Mutating a minibinder against a Chitinophaga acyl carrier protein

The target, an acyl carrier protein from Chitinophaga (possibly a single domain of it): MGPWLYTCAQCGAQNHFEVSAMLLPEIHCRACGFVKTNPPEVRERVGKALEEHKWYAGFLELILAVEEELGISFEDADFPQPFVIWRRLLEVTLQRAGTVVAEKQAMGILSHCAGITEMDIRQRLDEPVHV

The starting binder, 64 residues in three helices: VRSLEVLLLNILLRVYRILRRRNGSSYRFSEETREEAIVVASYLLAQGTDSDEIVEEIVDIIEQ

Here is the predicted structure of the unmutated complex.
């Protein structure tokens, strides 16, 4: 991933920093020396976010695969909480696909993208999507 | 209004959609890229940056 472009609050100079600079206590503008402080609570939130992202990474990849296979886009409201159940995922998939896709086809796409059988999905409809 | 995890999920989905549109449907985040995107997103959220601007910033960083 390329450098982060930081625009200095004091002089307006554009600075190219490594993303890791966001974790430092202070960032110094190369043009004027202005010091941007990164408070400990900000650095702690970033660390927590890194630790917690693992529980939704598989779900993220599944959602993206389904969007690609069906040519649809899910909306933010489709996932109001981190762990949707398979029934919900099937429902929103059908809703976004409209009348073009039958339930059998949608189930087949979910099975393909998740790498589990349709029977497995039907047995876990009321269980959270874990991939 | 929602948890940080939901906000990050939505930001990453939007970033990924843009990158797939530009680079083809086979585009995938590496684990490293996803982790760096989370660093950027969570940092900028803490600075009060609007989600639309965060999405654009992450795309710009990745495409550099």
């Amino acid at each position: 991933m390329g450098p982060w472009l930081y625009t200095c609050a004091q002089c307006g100079a554009q600075n190219h920093f490594e993303v890791s600079a966001m974790l430092l206590p202070e960032i110094h503008c190369r043009a004027c020396g202005f010091v941007k402080t990164n408070p400990p609570e900000v650095r702690e939130r970033v660390g927590k976010a890194l630790e917690e992202h693992k529980w939704y990474a598989g779900f993220l990849e599944l959602i993206l695969a389904v969007e690609e296979e069906l040519g649809i886009s899910f909306e933010d409201a489709d996932f109001p909480q981190p762990f949707v159940i398979w029934r919900r995922l099937l429902e929103v998939t059908l809703q976004r696909a409209g009348t073009v896709v039958a339930e059998k086809q949608a189930m087949g796409i979910l099975s393909h993208c998740a790498g589990i059988t349709e029977m497995d999905i039907r047995q876990r409809l009321d269980e959270p999507v874990h991939v | 209004v929602r948890s940080l995890e939901v906000l990050l999920l939505n930001i990453l989905l939007r970033v990924y959609r843009i990158l797939r549109r530009r680079n083809g449907s086979s585009y995938r985040f590496s684990e490293e890229t996803r982790e760096e995107a989370i660093v950027v997103a969570s940092y900028l959220l803490a600075q009060g940056t609007d989600s639309d601007e965060i999405v654009e910033e992450i795309v710009d960083i990745i495409e550099q």

The site is mostly helical. Binder helix 1 lies against target F59, L60, I63 and L64, a nonpolar patch bordered by the acidic E67, E68 and D76. Helix 2 covers target V19, M22, V42, V46 and L50, and the end of helix 3 meets the target's N-terminus.

All structures and mutational effects here come from computation rather than experiment. Each mutant is made from, and compared with, the parent sequence, meaning the best design up to that point. Mutations are always in the binder.

1. Q: Y43, in helix 2, rests against target W4, M22 and V42 and hydrogen-bonds to target N38. What does Y43R do? A: The mutant ranks far lower than the parent sequence and cannot be placed reliably on the target. Arginine probably fails to replace the ring's broad surface and brings a charge into largely nonpolar surroundings.

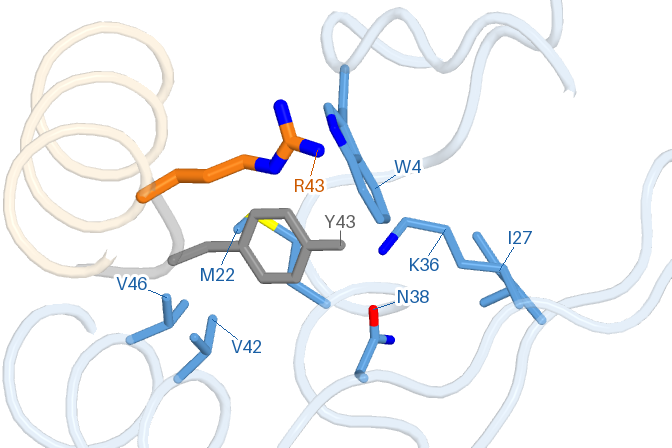
Y43R near target W4, M22, N38 and V42, with the old side chain gray, the new one orange and target residues blue. The close-ups each come from a single predicted structure, whose polar contacts are dashed; the text counts only contacts that most of the models share.

2. Q: Y16, in helix 1, leans on target L64. How does Y16K fare? A: It is predicted to be harmless but no improvement, so the parent sequence stays. Lysine still touches L64 and adds a salt bridge to target E61, which may make up for the missing ring.

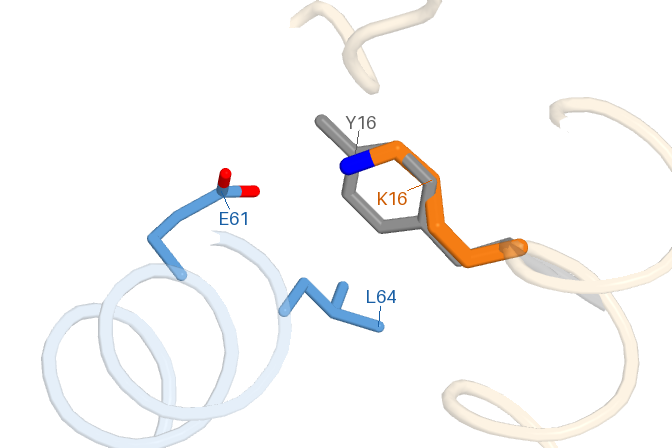
Y16K beside target E61 and L64.

3. Q: E57, in helix 3, grazes target W4 and L5. What comes of E57A? A: The mutant scores about level with the parent sequence and is not kept. Alanine has no lasting contact with the target, and the glutamate apparently contributes little there.

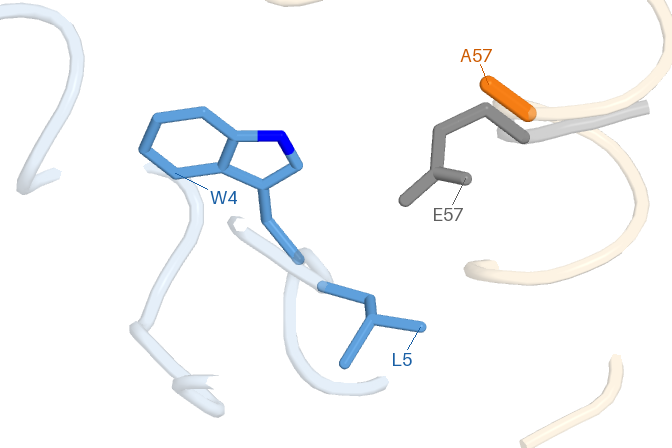
E57A with target W4 and L5.

4. Q: R34, in helix 2, touches target H53 and forms a salt bridge with target E61. What happens with R34Q? A: The rank hardly moves, and arginine stays. Glutamine settles against target A57, while the bridge to E61 disappears, as does one from binder R28 to target E68. Such pairs may be worth little where water competes for the charges.

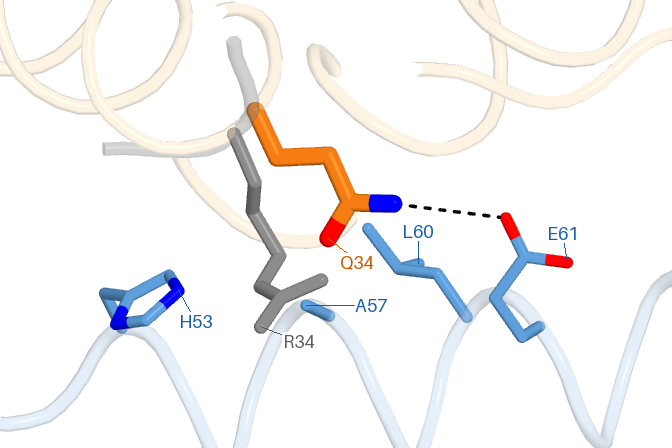
R34Q among target H53, A57, L60 and E61.

5. Q: I61, in helix 3, lies along target M1 through W4, and its backbone hydrogen-bonds to that of target G2. Does I61P change the picture? A: It is expected to hurt. Proline only brushes target P3, and the backbone bond is gone. With no amide hydrogen and a constrained backbone, proline probably suits this pairing poorly.

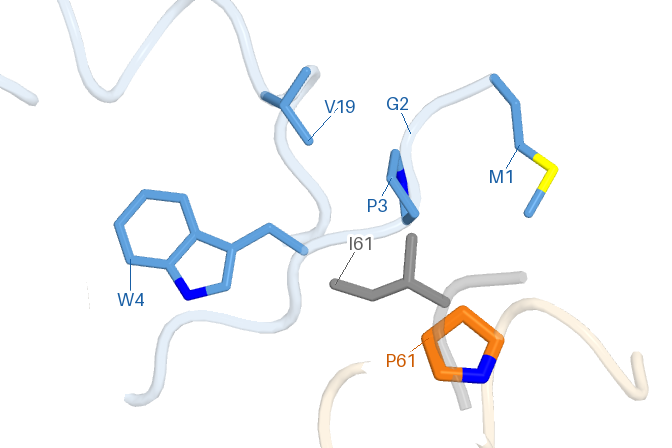
I61P next to target M1, G2, P3 and W4.

6. Q: What if the same isoleucine, lying against the target's N-terminus, becomes threonine in I61T? A: No real change in affinity is predicted, and isoleucine is retained. Threonine touches only target M1 and G2 but preserves the backbone bond. Set beside the proline mutant, this suggests that the backbone matters more here than a large nonpolar side chain.

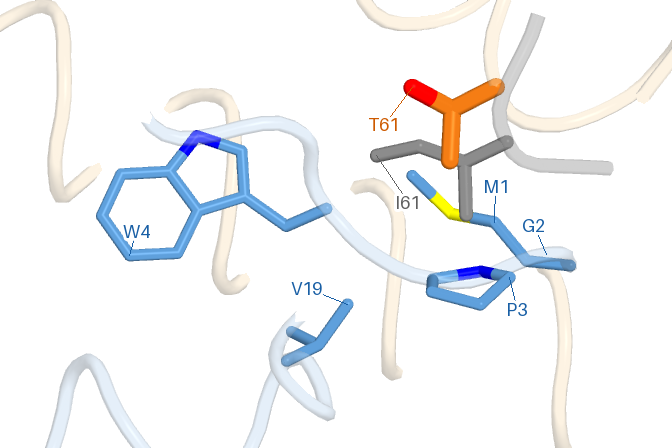
I61T next to target M1, G2, P3 and W4.

7. Q: V39, in helix 2, sits among target V19, M22, L23, V46 and L50. Where does V39M rank? A: About even with the parent sequence, which stands. Methionine keeps contact with V19, L23 and V46, probably because it is both nonpolar and flexible enough to adapt.

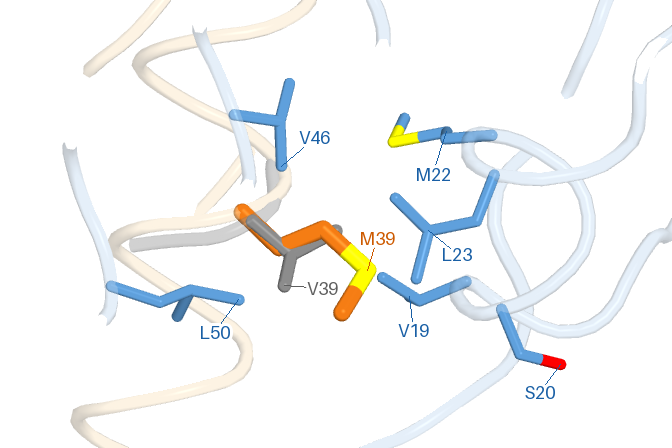
V39M among target V19, M22, L23, V46 and L50.

8. Q: Q47, in helix 2, hydrogen-bonds to target K36. What is the effect of Q47Y? A: The mutant ranks higher and becomes the parent sequence. Tyrosine hydrogen-bonds to target N38 and lies against target V42. The likely advantage is that one side chain now offers both a polar tip and a nonpolar face.

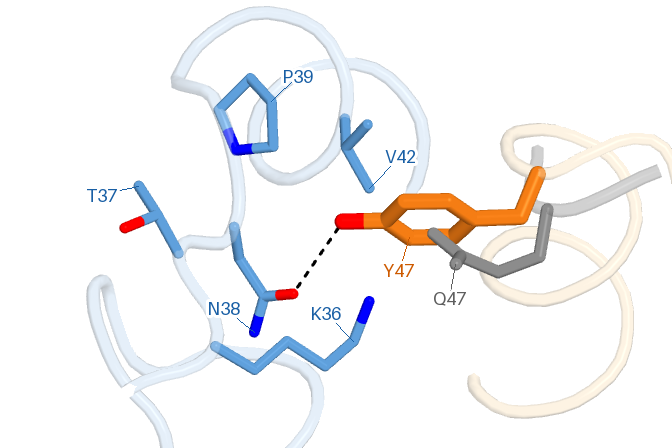
Q47Y with target K36, N38, P39 and V42.

9. Q: Y43 still contacts target W4, M22, N38 and V42. How does Y43Q compare? A: It scores far below the parent sequence, and no dependable binding arrangement emerges. Glutamine is uncharged and can hydrogen-bond, so the shared problem with arginine is probably the loss of the aromatic ring.

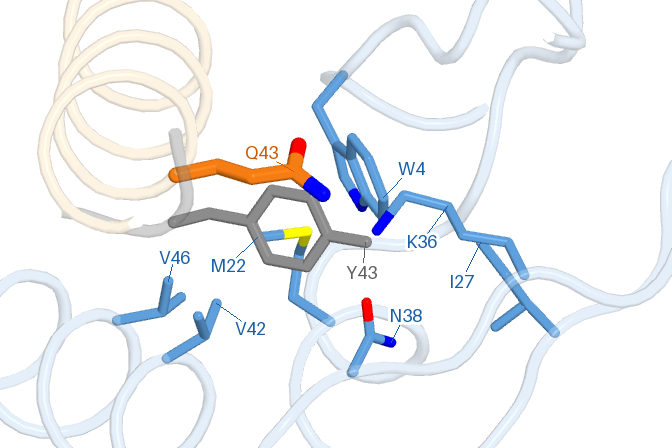
Y43Q among target W4, M22, N38 and V42.

10. Q: Y47 bonds to target N38 and covers target V42. What follows from Y47N? A: The mutation is expected to reduce affinity. Asparagine only skims target K36 and V42 and makes no bond to N38. It seems too short to do either of the tyrosine's jobs.

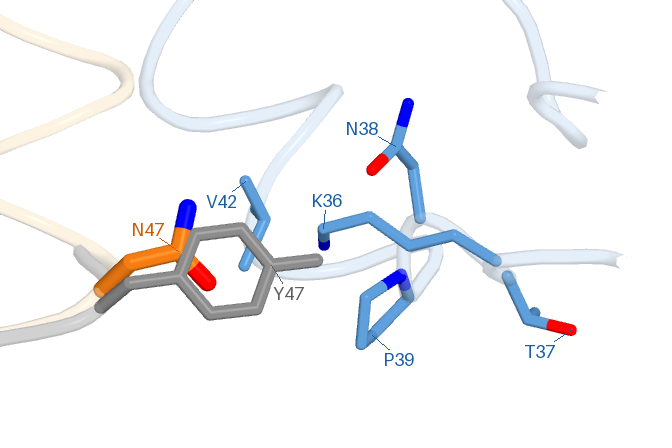
Y47N with target K36, N38, P39 and V42.

11. Q: E36, in helix 2, has only glancing contact with target V19. What does the charge reversal E36R bring? A: A lower rank. Arginine reaches target G2 and V19, but binder I38 loses target L50 and binder I61 loses target W4. Those losses may outweigh the gain, though the contacts do not settle the cause.

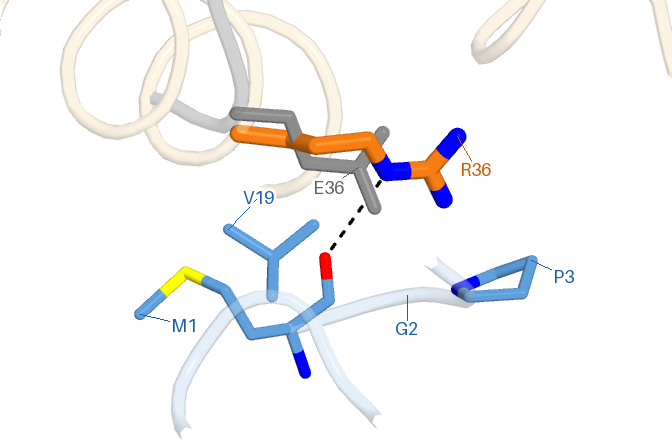
E36R near target M1, G2, P3 and V19.

12. Q: L4, early in helix 1, just reaches target R45. How does L4M score? A: Much like the parent sequence, so it is not carried forward. Methionine lies against R45, and binder E5 comes into contact with target E52, but these additions apparently bring no net benefit.

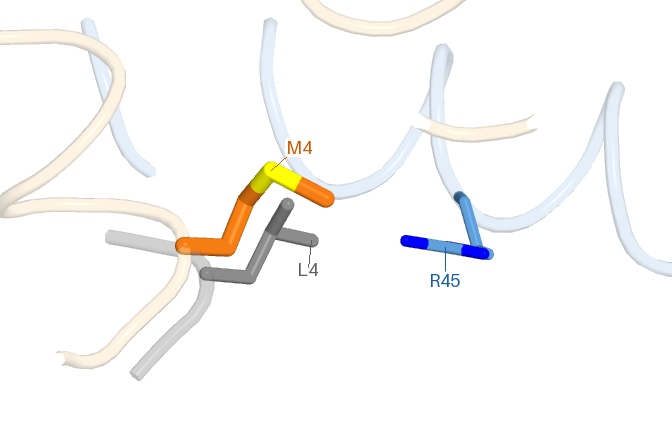
L4M beside target R45.

13. Q: S42, in helix 2, sits against target V46. What is predicted for S42R? A: It is predicted to be very harmful, and the binder's position on the target becomes uncertain. The two helices probably approach too closely here to admit a long, charged side chain.

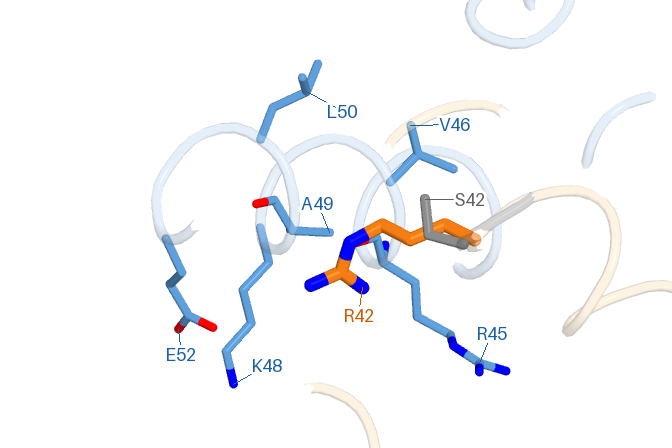
S42R, overlaid on the earlier design's pose, with target R45, V46, A49 and L50.

14. Q: I38, in helix 2, contacts target A49, L50 and H53. What does I38K do? A: The mutant ranks far lower. Lysine hydrogen-bonds to target H53, Y56 and the backbone of A49, while binder E35 loses target L50 and binder V39 loses target V46. The new bonds probably cannot repay the cost of burying a charge and loosening the nearby packing.

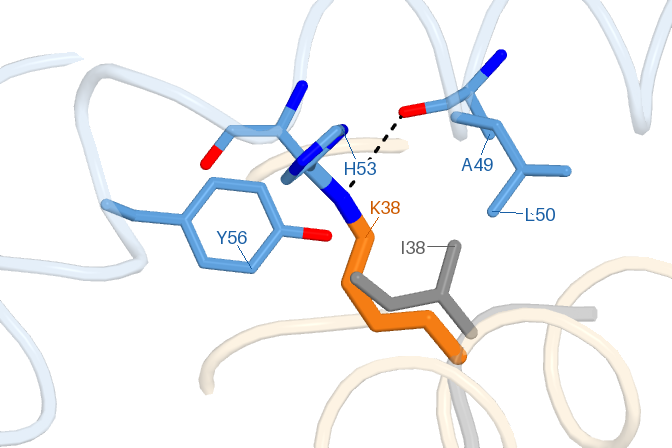
I38K among target A49, L50, H53 and Y56.

15. Q: L4 remains in faint contact with target R45. What about L4F? A: This mutant scores far above the parent sequence and replaces it. Phenylalanine lies on R45; binder L9 gains target W55, binder L12 gains target Y56, and binder R20 forms a salt bridge with target E68. Binder E5 also escapes the like charge of target E52, although a little packing is lost nearby. Since methionine reaches R45 too, the benefit may come from the flat ring and a reseating of helix 1.

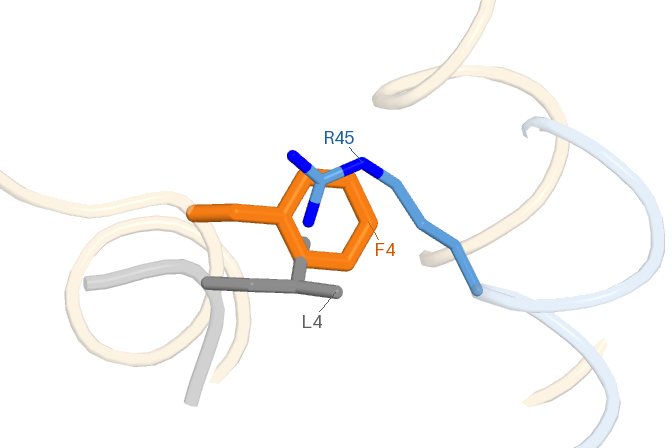
L4F beside target R45.

16. Q: L13, in helix 1, rests on target L60 and I63. How does L13K turn out? A: It is expected to hurt badly. Lysine keeps L60 and forms a salt bridge with target D76, but gives up I63, and binder L8 and L9 lose contacts with the target's aromatic W55, Y56 and F59. A charge seems to unsettle this whole nonpolar face.

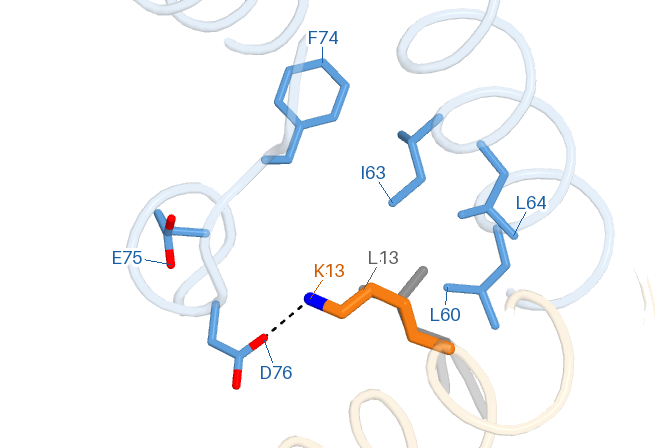
L13K with target L60, I63, L64 and D76.

17. Q: L12, in helix 1, touches target Y56. Does its isomer, in L12I, make a difference? A: Yes, the mutant ranks lower. Isoleucine contacts target L60 instead, binder L8 and L9 lose target Y56 and W55 respectively, and binder E5 is again close to target E52. Branching nearer the backbone probably shifts how the helix sits.

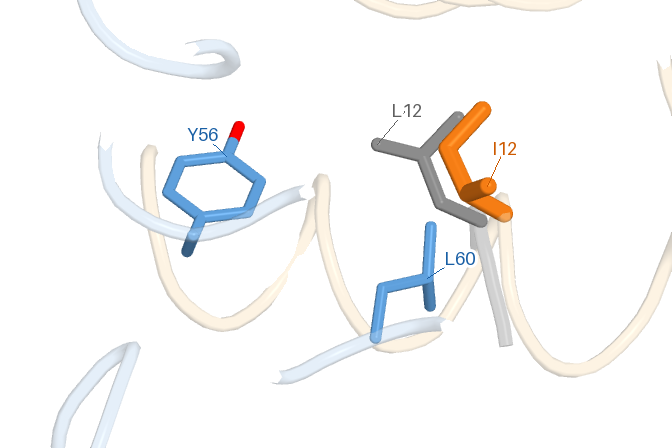
L12I with target Y56 and L60.

18. Q: E5, in helix 1, lies against target P82. What results from E5R? A: It is expected to reduce affinity. Arginine touches target P82 and F83 and forms a salt bridge with target E52, but also approaches the positive target K48. That repulsion may outweigh the added contacts.

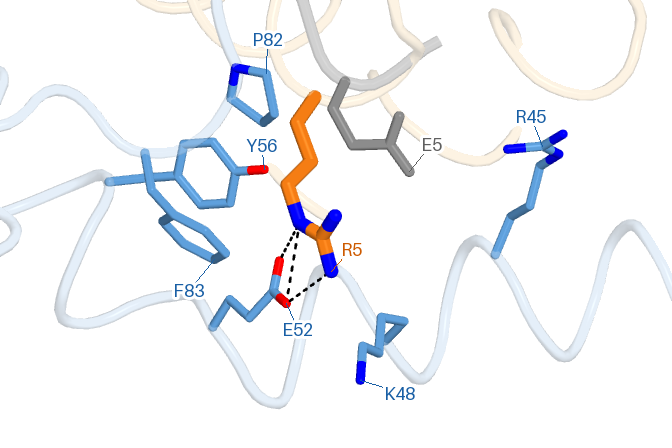
E5R among target K48, E52, P82 and F83.

The best design is L4F+Q47Y, which ranks far higher than the start and has a confidently predicted interface: VRSFEVLLLNILLRVYRILRRRNGSSYRFSEETREEAIVVASYLLAYGTDSDEIVEEIVDIIEQ

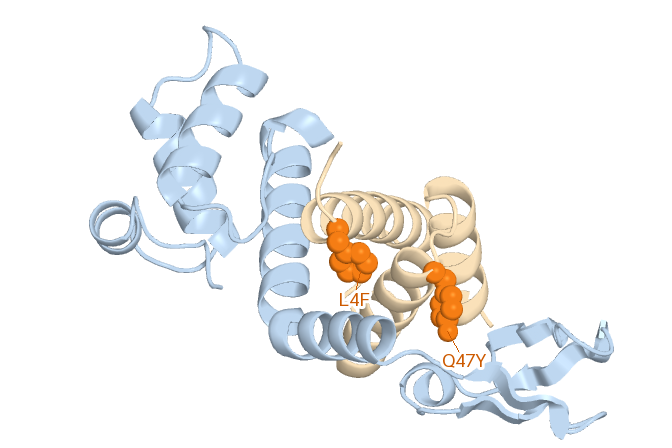
The final complex, with the target pale blue, the binder pale orange and the side chains of L4F+Q47Y as orange spheres.

The predictions favor a binder that covers two nonpolar patches. On helix 1, they favor leucines at positions 12 and 13, which join L8 and L9 against target W55, Y56, F59, L60 and I63, and phenylalanine at position 4 against target R45. On helix 2, they favor nonpolar side chains at 38 and 39, a small one at 42, and tyrosines at 43 and 47, both of which cover target V42 and hydrogen-bond to target N38. Position 61 seems mainly to need a residue that leaves its backbone free to pair with the target's N-terminus. Positions 16, 34 and 57 each tolerate the one substitution tried.

The predictions argue against long positive side chains at binder positions 13, 38 and 42, losing either tyrosine, isoleucine at 12, proline at 61, and arginine in place of E5 or E36. On this target, they do not favor a new salt bridge or hydrogen bond bought at the cost of close nonpolar packing.